The binder covers a mostly helical surface of the delta subunit of an F-type H+-transporting ATPase from Verrucomicrobiota, where nonpolar side chains lie among many arginines and lysines. The binder is a 67-residue miniprotein that meets this surface with two helices, the loop between them and an acidic tail. All structures here are computer models, and every effect on binding is predicted from them, not measured.

Target sequence: MKISRQARRKAKALFRLCLEGEVLDPERVRRVVGALIDQKPRGYLAILHRLRQLIAYRIAEKTLSIESAAPLPDEGRSLFAELEARYGPALEKRYSVRPELIGGIRIQRGSTVWDGSINRRLQTLATSLA

Starting binder: SNGPLSLEDLADEILRLQLRYAREEGIEDFPAAVDVDNVEEARERMQSIARAVGLEDEFEFDDDDDD

Predicted structure:
């Protein structure tokens, strides 16, 4: 399904309204989506589809996640603060425990991954033995 | 996630609304040929949304450009 140029242009305009500064604001998103559905301008479903894509891209680009093999005492809050001080603020911060890492920590910001886990090191060794 | 409503939950909420209204209107494909508004009509319709949510002062609508 192709999204028309006009639907993309319209969605871009609405996406900008969802940002306060450069930060995606959930309350603005809800208000804009609600008004779009209420007014139902021509092609509003295509507009909504594109707007969802733009929002999803923005969230993924600005998400900082920490995964640790064992629970961190502060759920990673101090590490999040250090990473944001070094690399800039994130829209979303996610922390989870993943025992399959065996040990260590995996950090992801957007498409960039820093994987310091023992599982990653074992996978690297297994590949080098081939 | 297992915390408060996240921005990802919001994107999922938008998807559910899109599917609901597509189902209610009997639309299975997005209209490819709904691009009949001229640029000024498109601006006016999006500006109406901005006005409805109280954000008209922040409203911008790009004309045809390289973006």
């Amino acid at each position: 399904m192709k999204i028309s140029r006009q639907a993309r242009r319209k969605a871009k305009a609405l996406f900008r309204l969802c940002l306060e500064g450069e930060v995606l604001d959930p309350e603005r998103v809800r208000r804009v989506v609600g008004a779009l559905i209420d007014q139902k301008p021509r092609g509003y479903l295509a507009i909504l589809h594109r707007l969802r894509q733009l929002i999803a891209y923005r969230i993924a680009e600005k998400t900082l996640s920490i995964e640790s093999a064992a629970p961190l005492p502060d759920e990673g809050r101090s590490l999040f603060a250090e990473l944001e001080a070094r690399y800039g603020p994130a829209l979303e911060k996610r922390y989870s425990v993943r025992p399959e890492l065996i040990g260590g920590i995996r950090i992801q910001r957007g498409s960039t991954v820093w994987d310091g886990s023992i599982n990653r090191r074992l996978q690297t060794l297994a590949t080098s033995l081939a | 996630s297992n915390g408060p409503l996240s921005l990802e939950d919001l994107a999922d909420e938008i998807l559910r609304l899109q599917l609901r209204y597509a189902r209610e209107e009997g639309i299975e494909d997005f209209p490819a040929a709904v691009d009949v508004d001229n640029v000024e009509e498109a601006r006016e319709r999006m500006q109406s949304i901005a006005r409805a949510v109280g954000l008209e002062d922040e409203f911008e609508f790009d004309d045809d450009d390289d973006d």

Would arginine in place of Glu25, serine in place of Asp29 and asparagine in place of Asp64 make the binder better?

Result: Probably not; it looks worse. At the end of the first helix, Glu25 hydrogen-bonds to the target's Tyr44, whereas arginine loses that bond and sits near the target's positive Lys40. Ser29 also gives up a contact with the target's Met1. Repulsion is a plausible culprit, but the mutations are not tested separately.

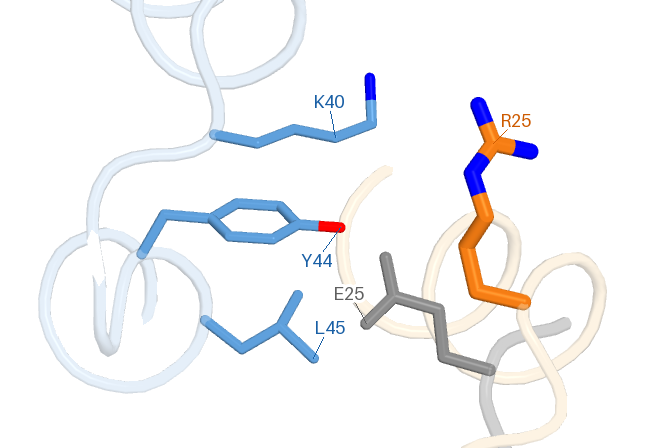
Arginine in place of Glu25 near target Lys40, Tyr44 and Leu45, with the old side chain gray, the new one orange and the target's residues blue. Here and below, any dashes link polar atoms that lie close in one sampled model; some don't hold up in repeat predictions, and the text doesn't count them.

Does glutamine in place of Asp63, in the tail, qualify as an improvement?

Result: It doesn't; predicted binding is flat. Aspartate only grazes the target's Arg9. Glutamine makes a backbone hydrogen bond to it, with no evident benefit.

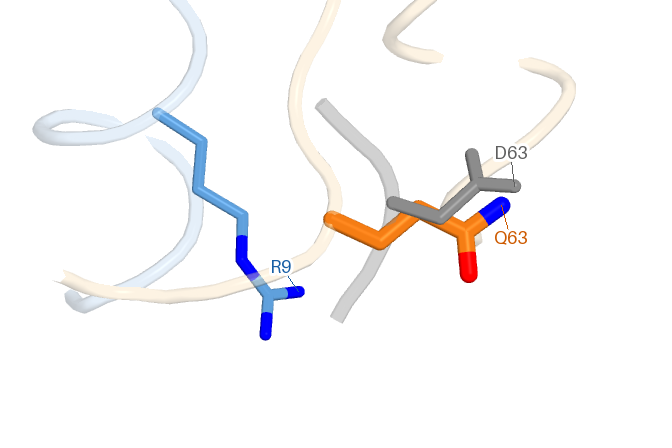
Glutamine in place of Asp63, with target Arg9.

Is serine in place of Glu60, also in the tail, likely to harm binding?

Result: No, it is likely neutral. Glutamate hardly reaches the target's Ala13 and Arg16, so there seems little to lose, and serine's new hydrogen bond to Arg16 brings no clear gain.

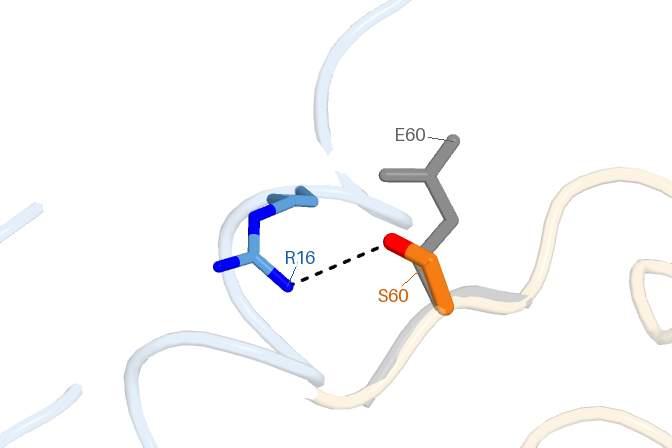
Serine in place of Glu60, with target Arg16.

Would glutamine in place of Leu55, just past the second helix, improve the binder?

Result: Probably not; it looks far worse. Leucine rests against the target's Leu17 and Arg28, and with glutamine the model finds no reliable way to dock the binder. A polar amide presumably cannot replace this greasy contact.

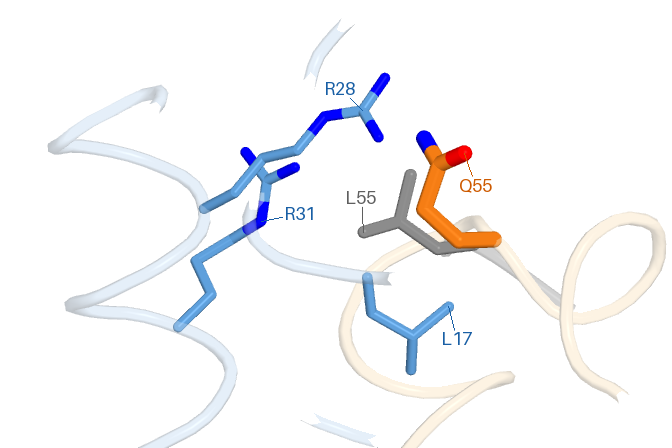
Glutamine in place of Leu55, with target Leu17, Arg28 and Arg31.

If only gains are worth keeping, does leucine in place of Phe61 qualify?

Result: It doesn't; predicted binding goes down. This ring in the tail lies across the target's Arg9, Lys10 and Ala13, while leucine reaches only Arg9. The second helix also loses some packing. Lysine and arginine have long hydrocarbon stems, which a broad ring probably covers better.

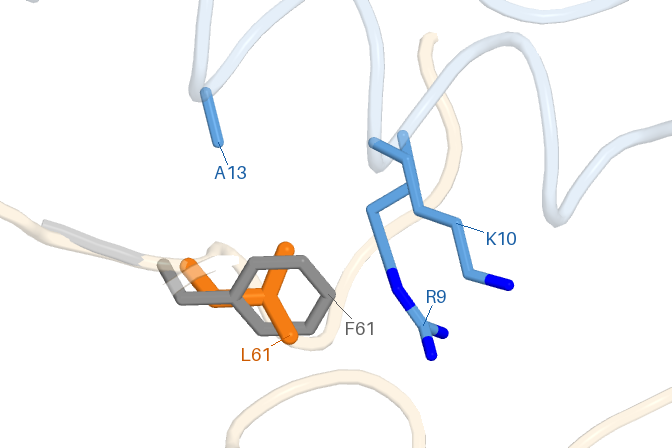
Leucine in place of Phe61, with target Arg9, Lys10 and Ala13.

Is proline in place of Ile49, within the second helix, likely to be harmful?

Result: Yes, likely very harmful. Isoleucine nestles against the target's Leu14 and Leu36, but the proline variant has no trustworthy bound arrangement. Proline lacks the backbone hydrogen that a helix needs, so it may disrupt both helix and packing.

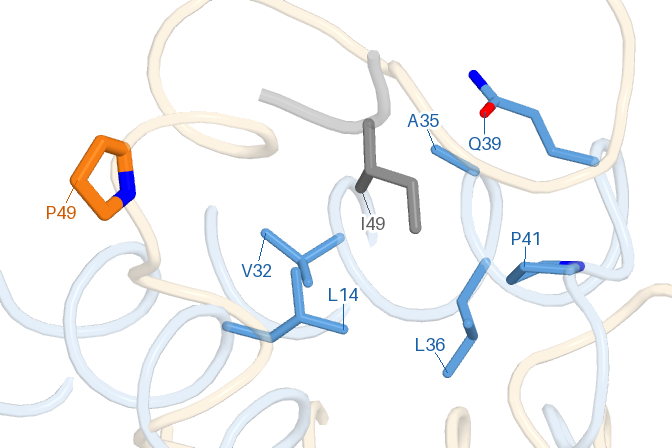
Proline in place of Ile49, laid onto the earlier design's pose, near target Leu14, Val32, Ala35 and Leu36.

Would glutamine in place of Asp62, in the tail, make the binder better?

Result: Probably not; it looks unchanged. Aspartate forms salt bridges with the target's Lys12 and Arg16. Glutamine instead lies against Arg16 and hydrogen-bonds to it, while the binder's Asp63 pairs with the target's Arg9. The charge at position 62 appears dispensable.

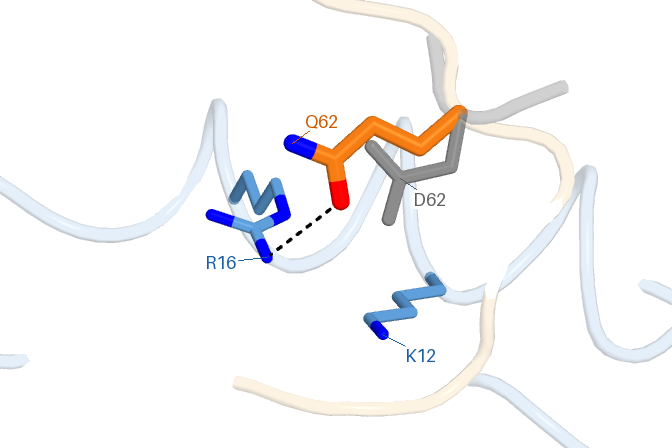
Glutamine in place of Asp62, with target Lys12 and Arg16.

Do alanine in place of Pro31, proline in place of Val34 and tryptophan in place of Phe61 together qualify as an improvement?

Result: They do; predicted binding goes up, making this the best design so far. In the connecting loop, Ala31 gains a contact with the target's Met1, while position 34 still has no lasting partner. Trp61 covers the target's Arg9, Lys10 and Ala13, as phenylalanine does. Its larger ring may help, but no single mutation can be credited.

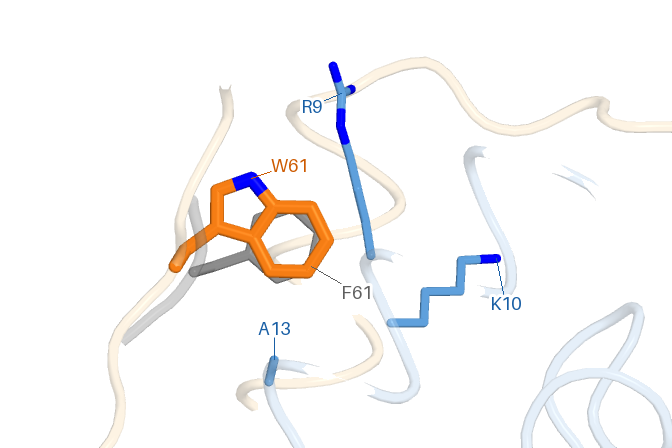
Tryptophan in place of Phe61, with target Arg9, Lys10 and Ala13.

Are arginine in place of Phe30, phenylalanine in place of Val53 and glycine in place of Asp66 likely to harm binding?

Result: Yes, likely by a large margin. In the connecting loop, Phe30 sits against the target's Leu45 and His49, whereas arginine moves over to its Lys40 and Arg42. On the second helix, Phe53 reaches the target's Ala35 but loses a backbone hydrogen bond to Arg31. Position 66 is peripheral either way. The first helix sheds contacts too, suggesting a disturbed fit, though the blame cannot be divided.

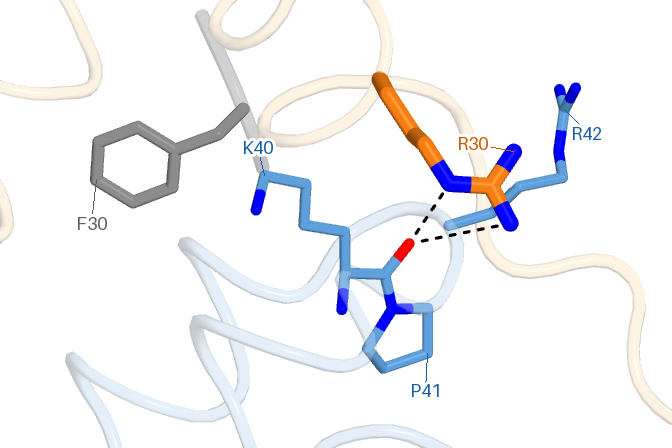
Arginine in place of Phe30, with the old binder laid onto the new pose, near target Lys40, Pro41 and Arg42.

Would glutamate in place of Asp62 improve the binder?

Result: Probably not; it looks about the same. The longer acid keeps the salt bridges to the target's Lys12 and Arg16, packs against those residues and adds a backbone hydrogen bond to Arg9. The binder's Ala31, however, leaves the target's Met1.

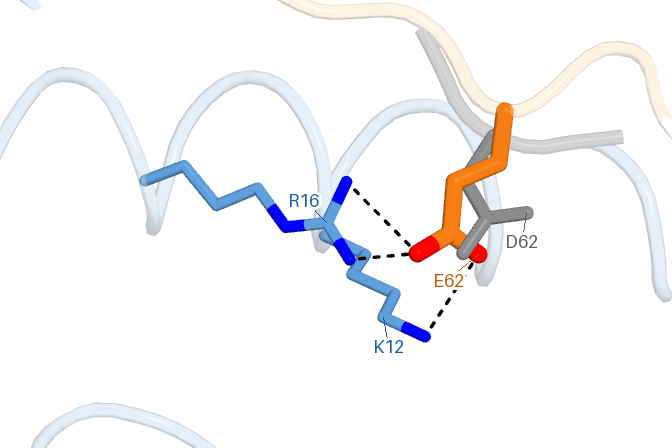
Glutamate in place of Asp62, with target Lys12 and Arg16.

Does lysine in place of Glu58, early in the tail, earn a place?

Result: It doesn't; predicted binding is flat. A salt bridge with the target's Arg28 gives way to packing between like-charged side chains. Water may screen these charges, softening the reversal.

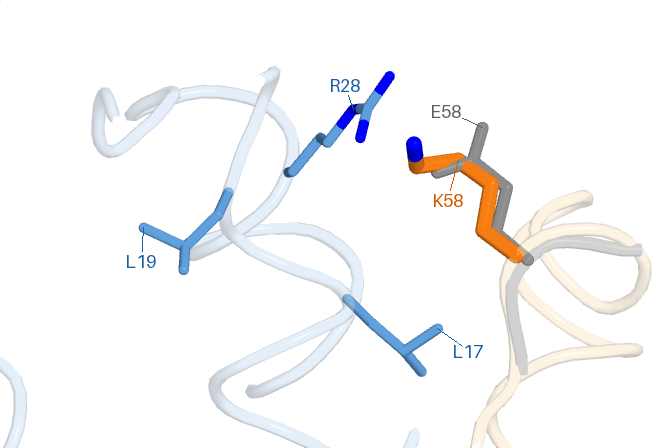
Lysine in place of Glu58, with target Leu17, Leu19 and Arg28.

Are methionine in place of Gln18, aspartate in place of Glu25 and glutamate in place of Asp63 likely to be harmful?

Result: No, they are likely neutral together. On the first helix, Met18 loses glutamine's hydrogen bond to the target's His49 but extends its packing to Arg52. Asp25 keeps the hydrogen bond to the target's Tyr44, and Glu63 makes a backbone one to Arg9. Small gains and losses may cancel.

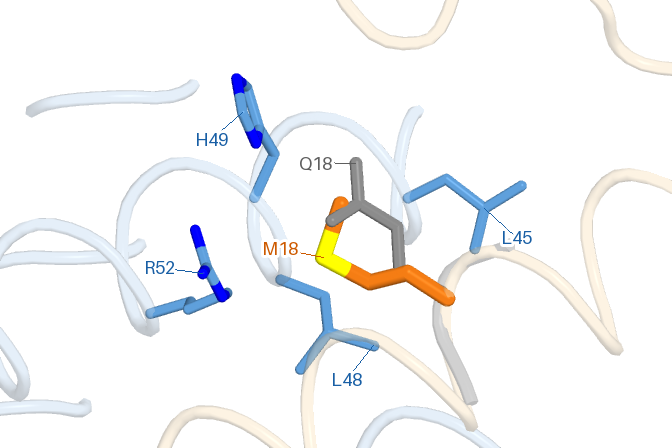
Methionine in place of Gln18, with target Leu45, Leu48, His49 and Arg52.

Would tyrosine in place of Asp62 make the binder better?

Result: Probably, yes, and it joins the best design so far. Tyrosine gives up the salt bridges to the target's Lys12 and Arg16 and lies against Arg16, while the binder's Glu60 and Asp65 gain contacts nearby. Glutamine and glutamate also touch Arg16 without benefit, so the advantage may come from laying an aromatic ring against arginine.

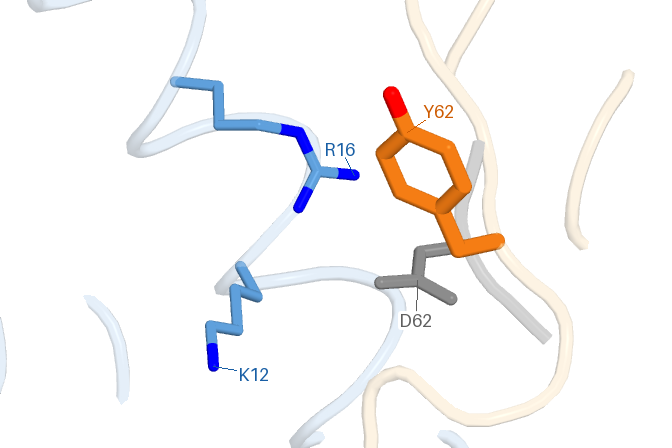
Tyrosine in place of Asp62, with target Lys12 and Arg16.

Do glutamine in place of Pro4, tyrosine in place of Phe30 and glutamate in place of Asp66 qualify as a gain?

Result: They don't; predicted binding holds level. Position 4 stays out of steady contact, and Tyr30 preserves the ring's packing on the target's Leu45 and His49. Glu66 keeps a backbone hydrogen bond to the target's Arg8 but loses the salt bridge that Asp66 now makes with Arg5.

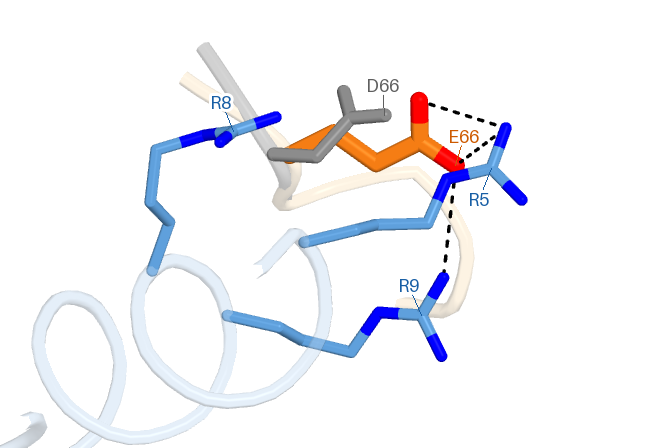
Glutamate in place of Asp66, with target Arg5, Arg8 and Arg9.

Is methionine in place of Leu5, just before the first helix, likely to hurt?

Result: No, it is likely neutral. Leucine has no regular partner and methionine merely brushes the target's Arg30, so the interface hardly changes.

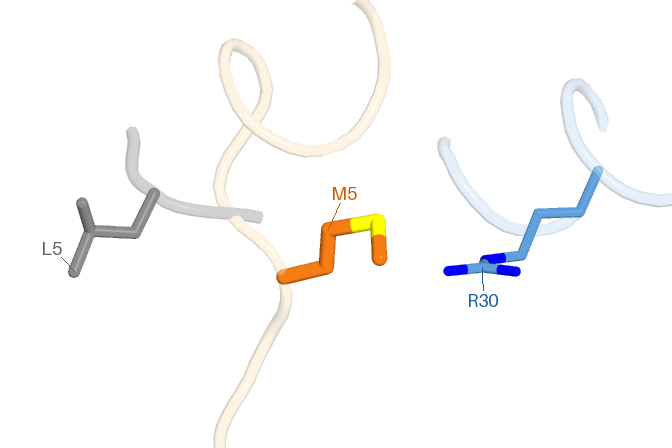
Methionine in place of Leu5, with the old binder laid onto the new pose, near target Arg30.

Would leucine in place of Ala11, on the first helix, improve the binder?

Result: Probably, yes, and it is carried forward in the best design so far. Alanine scarcely reaches the target's Arg52. Leucine packs against Arg52, Ile55, Ala56 and Ile59, with a backbone hydrogen bond to Arg52. It appears to fill a largely nonpolar space that alanine leaves open.

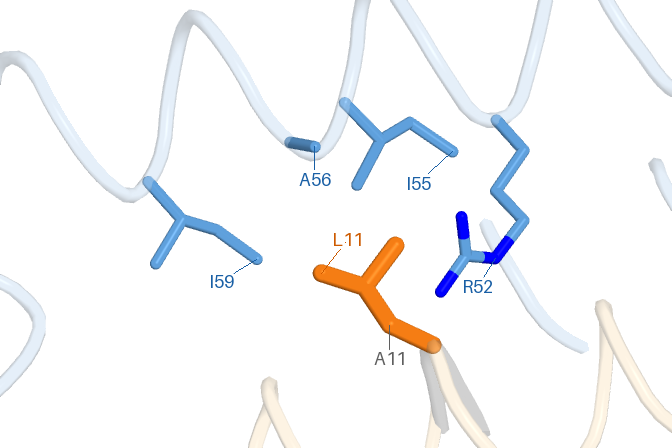
Leucine in place of Ala11, with target Arg52, Ile55, Ala56 and Ile59.

Does valine in place of Ile49 count as an improvement?

Result: It doesn't; predicted binding is flat. Valine retains the target's Leu14 and Leu36 and also touches Ala35. Unlike proline, it presumably supplies a branched, nonpolar side chain without breaking the helix.

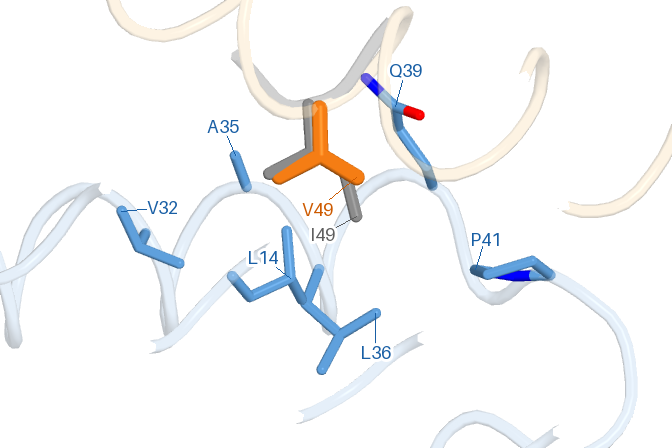
Valine in place of Ile49, with target Leu14, Val32, Ala35 and Leu36.

Is glutamate in place of Asp63, on its own, likely to be harmful?

Result: No, it is likely neutral. Both acids now make a backbone hydrogen bond to the target's Arg9, so side-chain length seems unimportant here.

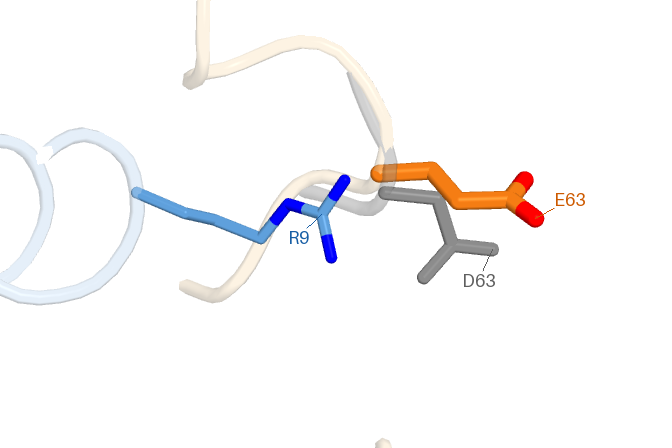
Glutamate in place of Asp63, with target Arg9.

Would aspartate in place of Ala32, in the connecting loop, make the binder better?

Result: Probably not; it looks unchanged. Alanine only skims the target's Lys2, and aspartate finds no lasting partner. The binder's Asp35 trades a hydrogen bond to the target's Gln6 for a salt bridge with Lys10, apparently an even exchange.

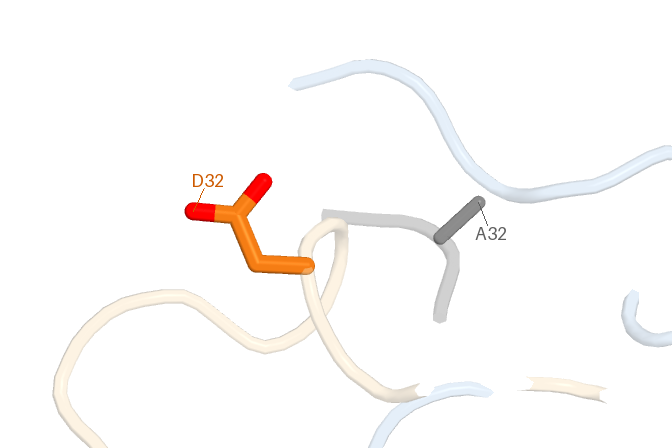
Aspartate in place of Ala32, with the old binder laid onto the new pose and no target residue close enough to draw.

The best design overall carries Leu11, Ala31, Pro34, Trp61 and Tyr62. It is predicted to bind far better than the starting binder, with a confidently modelled interface.

Final binder: SNGPLSLEDLLDEILRLQLRYAREEGIEDFAAAPDVDNVEEARERMQSIARAVGLEDEFEWYDDDDD

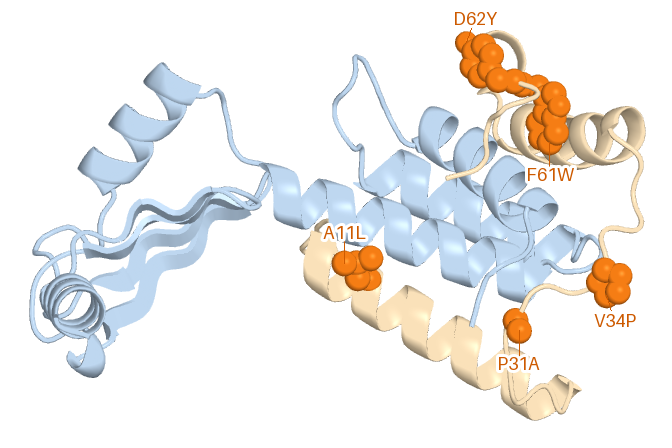
The final complex, with the target pale blue, the binder pale orange and side chains that differ from the start as orange spheres.

Against this target, the predictions favor nonpolar packing from both helices. On the first, the binder's Leu7, Leu10, Ile14, Leu17 and Tyr21 line the interface, though they are not mutated here, and position 11 prefers leucine to alanine beside the target's Ile55, Ala56 and Ile59. On the second, position 49 takes isoleucine or valine against the target's Leu14 and Leu36, and Leu55 follows to cover the target's Leu17.

The predictions also favor aromatic rings in the tail: phenylalanine or tryptophan at 61 over the target's Arg9, Lys10 and Ala13, and tyrosine at 62 against its Arg16. Basic as this surface is, the salt bridges from binder positions 58 and 62 appear expendable, and polar swaps at 60 and 63 change little.

They argue against proline at 49, glutamine at 55 and trading the ring at 61 for leucine. Less certainly, because the evidence comes from combined mutations, they favor keeping an acid at 25 for the target's Tyr44, a ring at 30 for its Leu45 and His49, and valine at 53, while avoiding arginine at 25 or 30.